User: A helix glutamate sits beside a hydrophobic patch on this target, 6-carboxy-5,6,7,8-tetrahydropterin synthase from Leptospiraceae.

Target: MFFREAGKFYIRIEERFESSHFLYKYFPDGSDEPIHGHSFKVEVYLSGKKNIGEDGISFDFLTSKKRLRALVAELDHILINEHSDFKKTNPTSENLARWFYSGLKESVHGAEGKVERIVIHEGPENLAFFEPAQG

Starting antibody Fv: VH: QVQLQESGPGLVKPSETLSLTCAVSGYSVSDNLGLGWIRQPPGKGLEWIGSIYGTSSTFYNPSLKSRVTISVDTSKNQFSLKLSSVTAADTAVYYCAGFKLYEERGWNWGQGTLVTVSS VL: QSVLTQPPSVSAAPGQKVTISCSGSSSKFAREDVSWYQQLPGTAPKKLIYDNNKRASGIPDRFSGSKSGTSATLGITGLQTGDEADYYCGTSEKALIYVFGGGTKLEIK

Folding the sequences together gives this model.
Amino acid sequence: MFFREAGKFYIRIEERFESSHFLYKYFPDGSDEPIHGHSFKVEVYLSGKKNIGEDGISFDFLTSKKRLRALVAELDHILINEHSDFKKTNPTSENLARWFYSGLKESVHGAEGKVERIVIHEGPENLAFFEPAQG
Amino acid sequence: QVQLQESGPGLVKPSETLSLTCAVSGYSVSDNLGLGWIRQPPGKGLEWIGSIYGTSSTFYNPSLKSRVTISVDTSKNQFSLKLSSVTAADTAVYYCAGFKLYEERGWNWGQGTLVTVSS
Amino acid sequence: QSVLTQPPSVSAAPGQKVTISCSGSSSKFAREDVSWYQQLPGTAPKKLIYDNNKRASGIPDRFSGSKSGTSATLGITGLQTGDEADYYCGTSEKALIYVFGGGTKLEIK
Repeated sequence: MFFREAGKFYIRIEERFESSHFLYKYFPDGSDEPIHGHSFKVEVYLSGKKNIGEDGISFDFLTSKKRLRALVAELDHILINEHSDFKKTNPTSENLARWFYSGLKESVHGAEGKVERIVIHEGPENLAFFEPAQG
Repeated sequence: QVQLQESGPGLVKPSETLSLTCAVSGYSVSDNLGLGWIRQPPGKGLEWIGSIYGTSSTFYNPSLKSRVTISVDTSKNQFSLKLSSVTAADTAVYYCAGFKLYEERGWNWGQGTLVTVSS
Repeated sequence: QSVLTQPPSVSAAPGQKVTISCSGSSSKFAREDVSWYQQLPGTAPKKLIYDNNKRASGIPDRFSGSKSGTSATLGITGLQTGDEADYYCGTSEKALIYVFGGGTKLEIK
């Protein structure tokens, strides 16, 4: 009955970190934002198998969370602008989301596991998200 | 270009605090600058002490971290080094250095000032 | 922390070429950008190269930099007696700390 509904299973994992950044040439007059700190949160939406096996497990989120923690550790308590991947690229929420996607996309395991969406929160009120193009 | 000039006492007694100031010109210290202190014991190599970015983001050499404070005085367009509990091993030429973020990276150096730790 | 290893000295005759190596002890050095500094006797260091291979303003093109894997190289061609100095590599490790190599003395013979 309802167990025969077609659908796609999603798992969300998240991590938090404290870091500083600024956006260069952010204002219309071409001036930079001042350096400021945020409590960041990254949410990762993962999809698993199209067909769940007999064990009912679509996706091993513990492995993905471990990889996410490793990526977060690279950004935690730094000036993000001085990270090697951001020395020439503005550390916008959009580019942070792409950076997390790039670091996670090859670590996903399962029959058809993939990263569907990355959400970056900058403090309690502001977020941006990235969804990779569908093939 | 960031331009830098060190000042401070050339002689400090053991166990006291070494205190140096660096005058910055060409840019405001309120700009997004990387500002740092580097020292060189006589006849030896360069050792990074610490950095401050944008008046508040500080990073220190782990070997010195417990003794080092770097701070900014925006009203004087200066930044400073305090190194506590000095010994003869802290005798060195002290350089301030800096660069503007997202411009030419790498340290632009002041002239250096010799600080001797001696009774 | 990473250690940046440089040869203690190199020597060459005027007009020749020389290279000075800088090797990182960590595999993470491969992703880090290297700067090079010249220190003439009795003077402050001067920036030569930043971002592995970009010359600082006012530096002639006979100074060059490259980086491959965990090794960076400063190249100097057309050596002049005024190039006799100490040369240091440096890098920012994990955006947290800065590290210098031990320095290389260039002798012009």

How do they meet?

Advisor: All structures and binding outcomes here are computed, not measured. Numbering is sequential along each chain; antibody residues are marked heavy or light, and the rest are the target's.

That glutamate, E82, pairs with heavy R105. Heavy N32, L101 and Y102 gather around F22, while heavy Y53, heavy F59 and light L96 cover I78 and L79. Each step is compared with the parent, the best design so far.

User: Give me a call on heavy S57V, heavy F99K and light A95G: keep, cut, or indifferent?

Advisor: Keep; predicted binding improves, and this becomes the parent. In CDR-H3, heavy F99 only grazes E82, whereas lysine forms a salt bridge with it. Light G95 gives up alanine's packing on I78 and E82, and heavy 57 still just brushes S20 and I35. Heavy E103 gains a hydrogen bond to Y24, while heavy K100 and R105 lose their salt bridges. The new charge pair plausibly helps, but no change is isolated.

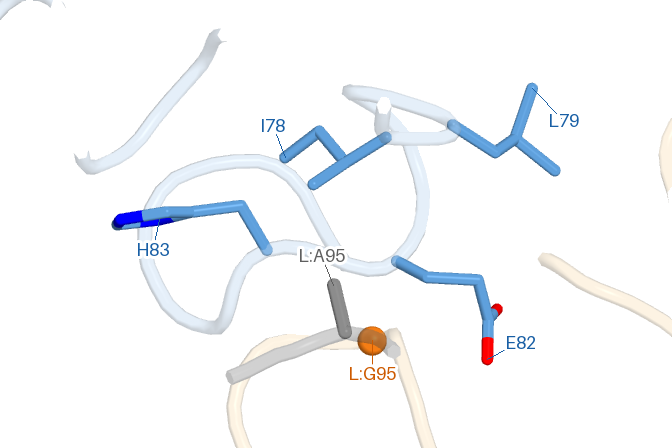
Light A95G near target I78, L79 and E82, with the old side chain gray, the new one orange and target residues blue. Each close-up shows one of several predicted models, with close polar atoms joined by dashes; the text follows the consensus of the predictions, so the two can differ.

User: Are heavy D31S and light L96T an improvement over the parent?

Advisor: No, predicted binding is on par, so the parent stays. Heavy 31, in CDR-H1, makes no lasting contact either way. In CDR-L3, threonine packs against I78 as leucine does, suggesting a smaller side chain suffices.

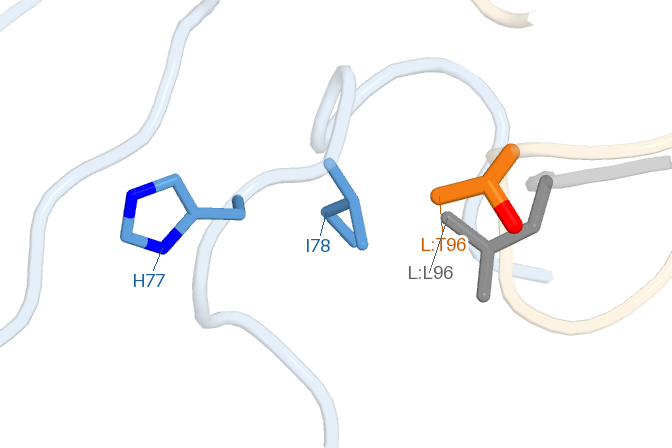
Light L96T beside target H77 and I78.

User: Do heavy D31S and L101F compromise recognition?

Advisor: Yes, predicted recognition suffers. Heavy 31 remains out of contact. Heavy L101 rests on F22, and phenylalanine also reaches L79, N81 and E82. Since heavy D31S appears tolerated in the previous step, the ring is the likelier culprit, perhaps through crowding.

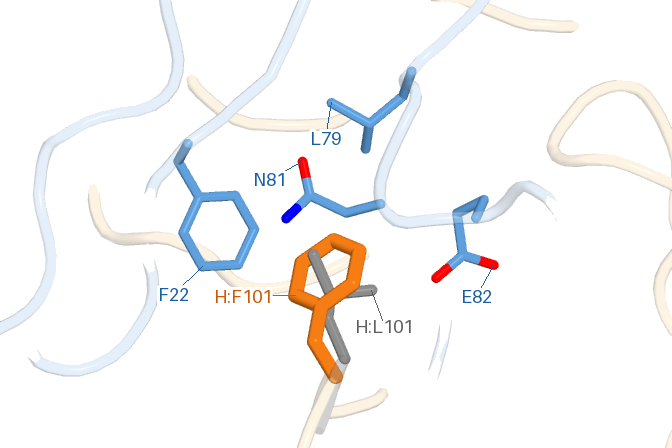
Heavy L101F among target F22, L79, N81 and E82.

User: Rate heavy K99Y, heavy E103D and light L96V: helps, hurts, or neutral?

Advisor: The set hurts predicted binding. Tyrosine cannot keep the salt bridge to E82, the shorter aspartate loses Y24, and valine still meets I78. Heavy R105 recovers E82 but sits near the like-charged K87, and heavy L101 and Y102 both leave F22. The CDR-H3 losses seem the likeliest cause.

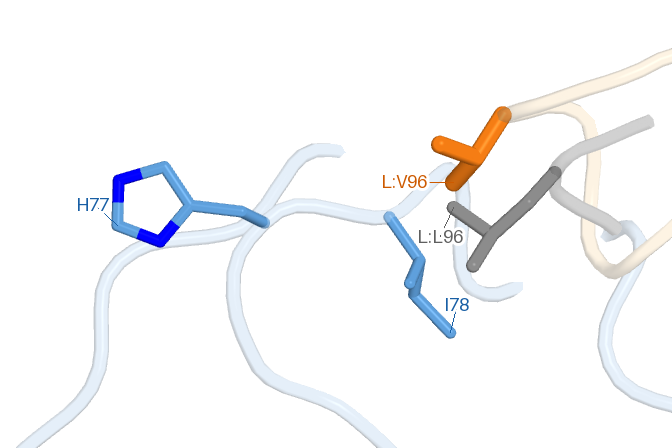
Light L96V beside target H77 and I78.

User: Choose one label for heavy Y53D with Y102D: beneficial, detrimental, or neutral.

Advisor: Strongly detrimental in the prediction, with no reliable placement of the antibody. In the parent, heavy Y53 of CDR-H2 lies against L79 and E82. Heavy Y102 contacts F22, Y24, N81 and K87, and hydrogen-bonds to N81 and the F86 backbone. Aspartates lack that ring surface and may be repelled by nearby acids.

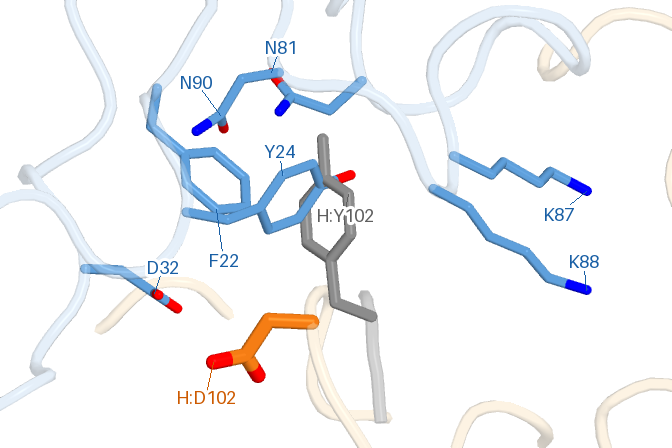
Heavy Y102D with target F22, Y24, N81 and K87.

User: Briefly: heavy N32I plus V57M, and binding?

Advisor: They are predicted to impair it. Heavy N32 hydrogen-bonds to the backbone of E33 and I35; isoleucine lies against F22, D32 and P34 without those bonds. Methionine adds packing on S20, I78 and L79, which apparently does not compensate.

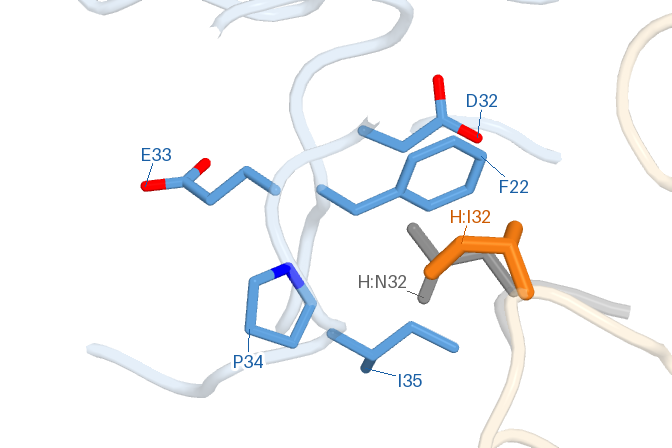
Heavy N32I by target F22 and the D32 to I35 loop.

User: Your call on heavy L101T and Y102L?

Advisor: Cut; predicted binding worsens greatly, and the pose becomes uncertain. Both original residues cover F22. Threonine offers less hydrophobic surface, and leucine lacks tyrosine's ring and hydroxyl, so either could contribute.

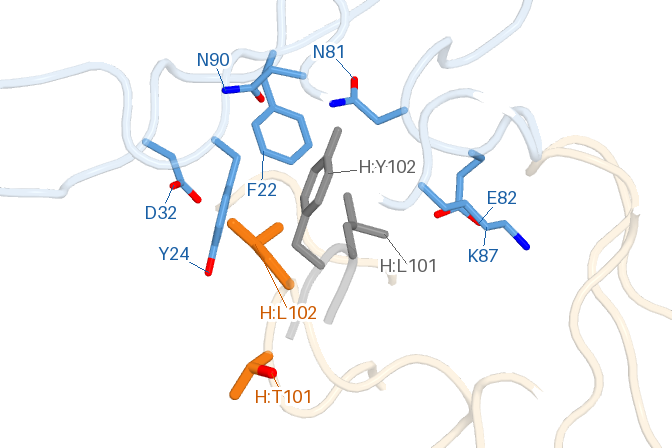
Heavy L101T and Y102L laid onto the parent's pose near target F22, Y24 and N81.

User: Do heavy K99I, heavy E103R and light Y98W improve on the parent?

Advisor: No, they are a large predicted step backward, with no dependable pose. Isoleucine cannot pair with E82, and arginine replaces the partner of Y24 with a positive charge near K25. Light Y98 has no stable contact to lose, so suspicion falls on the heavy changes.

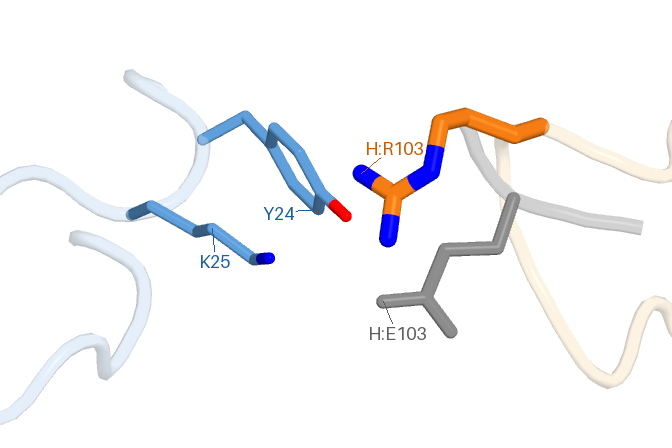
Heavy E103R laid onto the parent's pose beside target Y24 and K25.

User: Do heavy K99N and light G95L compromise recognition?

Advisor: Yes, severely in the prediction, leaving the binding position unclear. Asparagine removes the charge facing E82, while leucine adds bulk where glycine just skims that same glutamate. Lost attraction and crowding are both plausible.

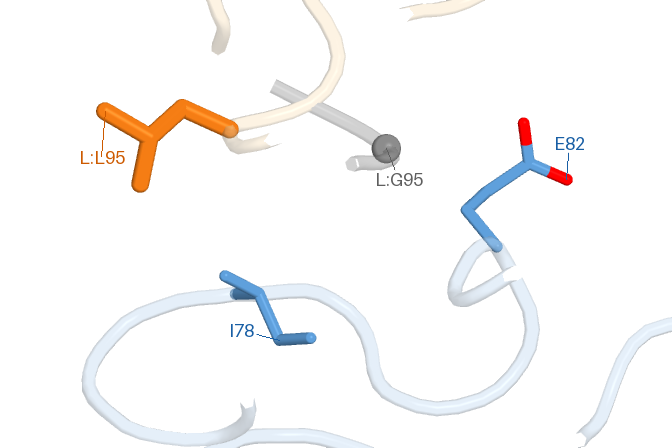
Light G95L laid onto the parent's pose near target I78 and E82.

User: How do you rate heavy N32S with F59Y?

Advisor: It hurts predicted binding badly. Serine keeps F22 and hydrogen-bonds to D32, but loses the backbone bonds to E33 and I35. In CDR-H2, tyrosine keeps I78 and trades packing on L79 for a bond to its backbone. The new hydrogen bonds seem poor substitutes.

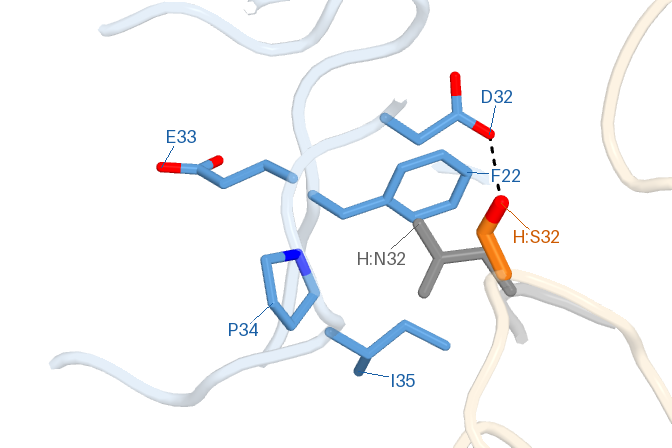
Heavy N32S with target F22, D32, E33 and I35.

User: Which label fits heavy Y53V and light K94M?

Advisor: Detrimental to predicted binding. Valine keeps L79 and meets I35 but loses E82. Methionine packs on E74 and H83, where lysine only brushes E74, I78 and E82. Heavy E103 gains a salt bridge to K25, but heavy N32 loses its bond to I35 and heavy F59 leaves I78, suggesting the grip shifts.

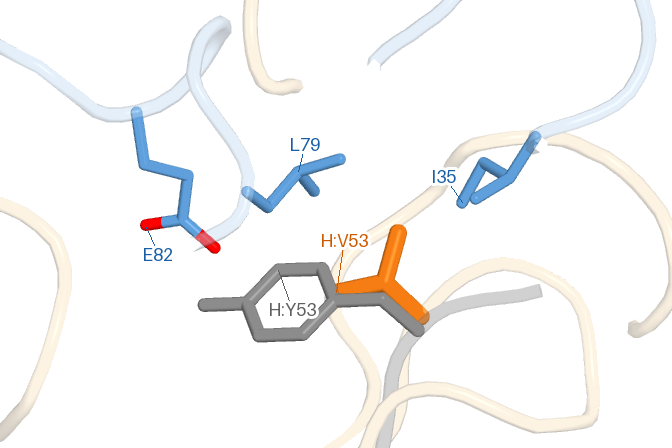
Heavy Y53V near target I35, L79 and E82.

User: Briefly: heavy N32Y with L101M?

Advisor: Predicted binding is greatly impaired, and no trustworthy pose emerges. Both positions border F22. Tyrosine probably cannot reproduce asparagine's backbone bonds, and methionine is more flexible than leucine.

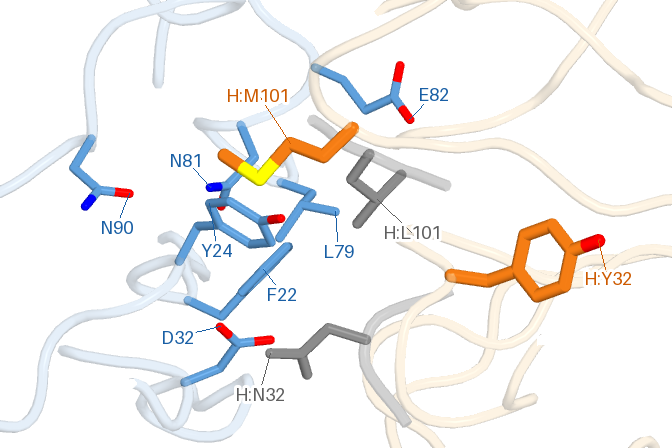
Heavy L101M and N32Y near target F22, Y24 and D32.

User: Keep, cut, or indifferent on heavy N32Y, Y53F and Y102G?

Advisor: Cut; predicted binding is far worse, without a credible pose. Glycine removes the whole side chain spanning F22 to K87, and the asparagine is gone again. Those losses could mask any effect of dropping the heavy Y53 hydroxyl.

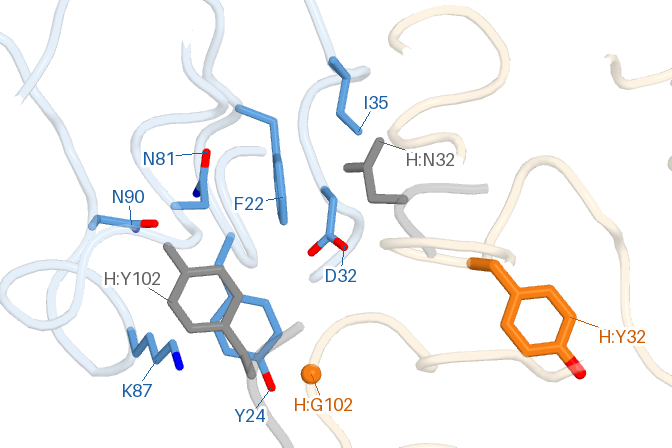
Heavy Y102G and N32Y laid onto the parent's pose near target F22, Y24, I35 and N81.

User: Are heavy Y53V, G54A and Y102L an improvement?

Advisor: No, they are a major predicted setback, and the placement is unreliable. The rings against L79 and F22 both go, and alanine adds a methyl where glycine grazes I35. Heavy Y53V retains a pose in an earlier step, so heavy Y102L is the stronger suspect.

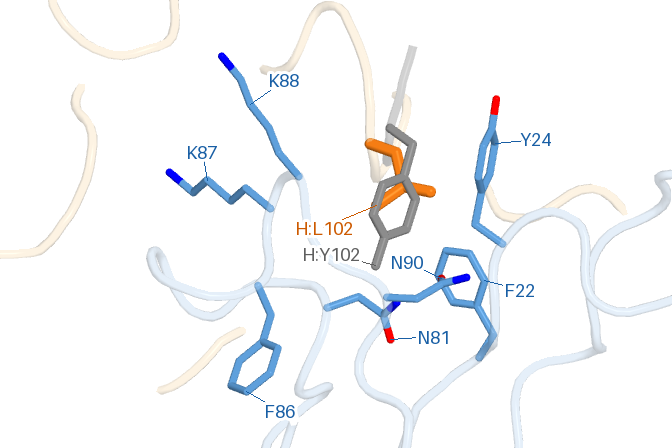
Heavy Y102L with target F22, Y24, N81 and K87.

User: Do light L96T and Y98W compromise recognition?

Advisor: No, predicted recognition improves, and both carry forward. Threonine preserves the packing on I78, and tryptophan, like tyrosine, makes no lasting target contact. Light K94 gains a hydrogen bond to the E74 backbone. Tryptophan might reshape CDR-L3, since light L96T is neutral alongside heavy D31S, but the contacts do not settle the cause.

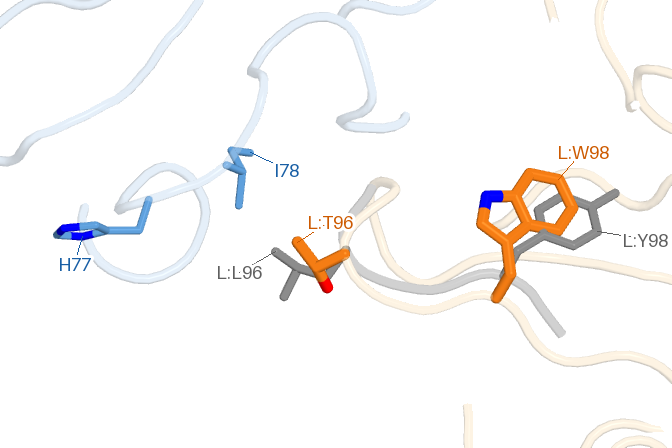
Light L96T and Y98W near target H77 and I78.

User: Which design is best overall?

Advisor: That last one, carrying heavy S57V and F99K with light A95G, L96T and Y98W. Its predicted binding is far better than the start's, with moderate confidence in the interface.

Final sequence: VH: QVQLQESGPGLVKPSETLSLTCAVSGYSVSDNLGLGWIRQPPGKGLEWIGSIYGTSVTFYNPSLKSRVTISVDTSKNQFSLKLSSVTAADTAVYYCAGKKLYEERGWNWGQGTLVTVSS VL: QSVLTQPPSVSAAPGQKVTISCSGSSSKFAREDVSWYQQLPGTAPKKLIYDNNKRASGIPDRFSGSKSGTSATLGITGLQTGDEADYYCGTSEKGTIWVFGGGTKLEIK

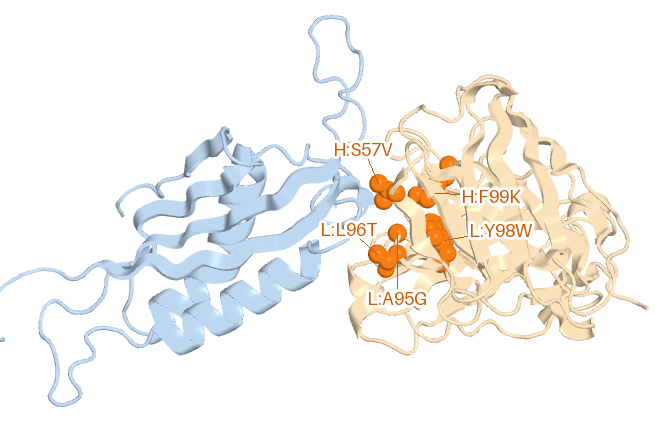
The final complex, with the target pale blue, the antibody pale orange and side chains differing from the start as orange spheres.

User: What does this target want from a binder?

Advisor: The predictions favor lysine at heavy 99 against E82, asparagine at heavy 32 for the E33 and I35 backbone, and leucine at heavy 101 with tyrosine at heavy 102 around F22. They also favor glutamate at heavy 103 near Y24 and K25, and aromatic heavy Y53 and F59 over L79 and I78. In CDR-L3, light G95, T96 and W98 work together in the best design.

They disfavor removing the heavy tyrosines, neutralizing heavy 99, replacing heavy N32, or adding bulk at heavy 101 or light 95. Extra packing alone is a poor guide here, and because every step combines changes, each single-position preference is an inference.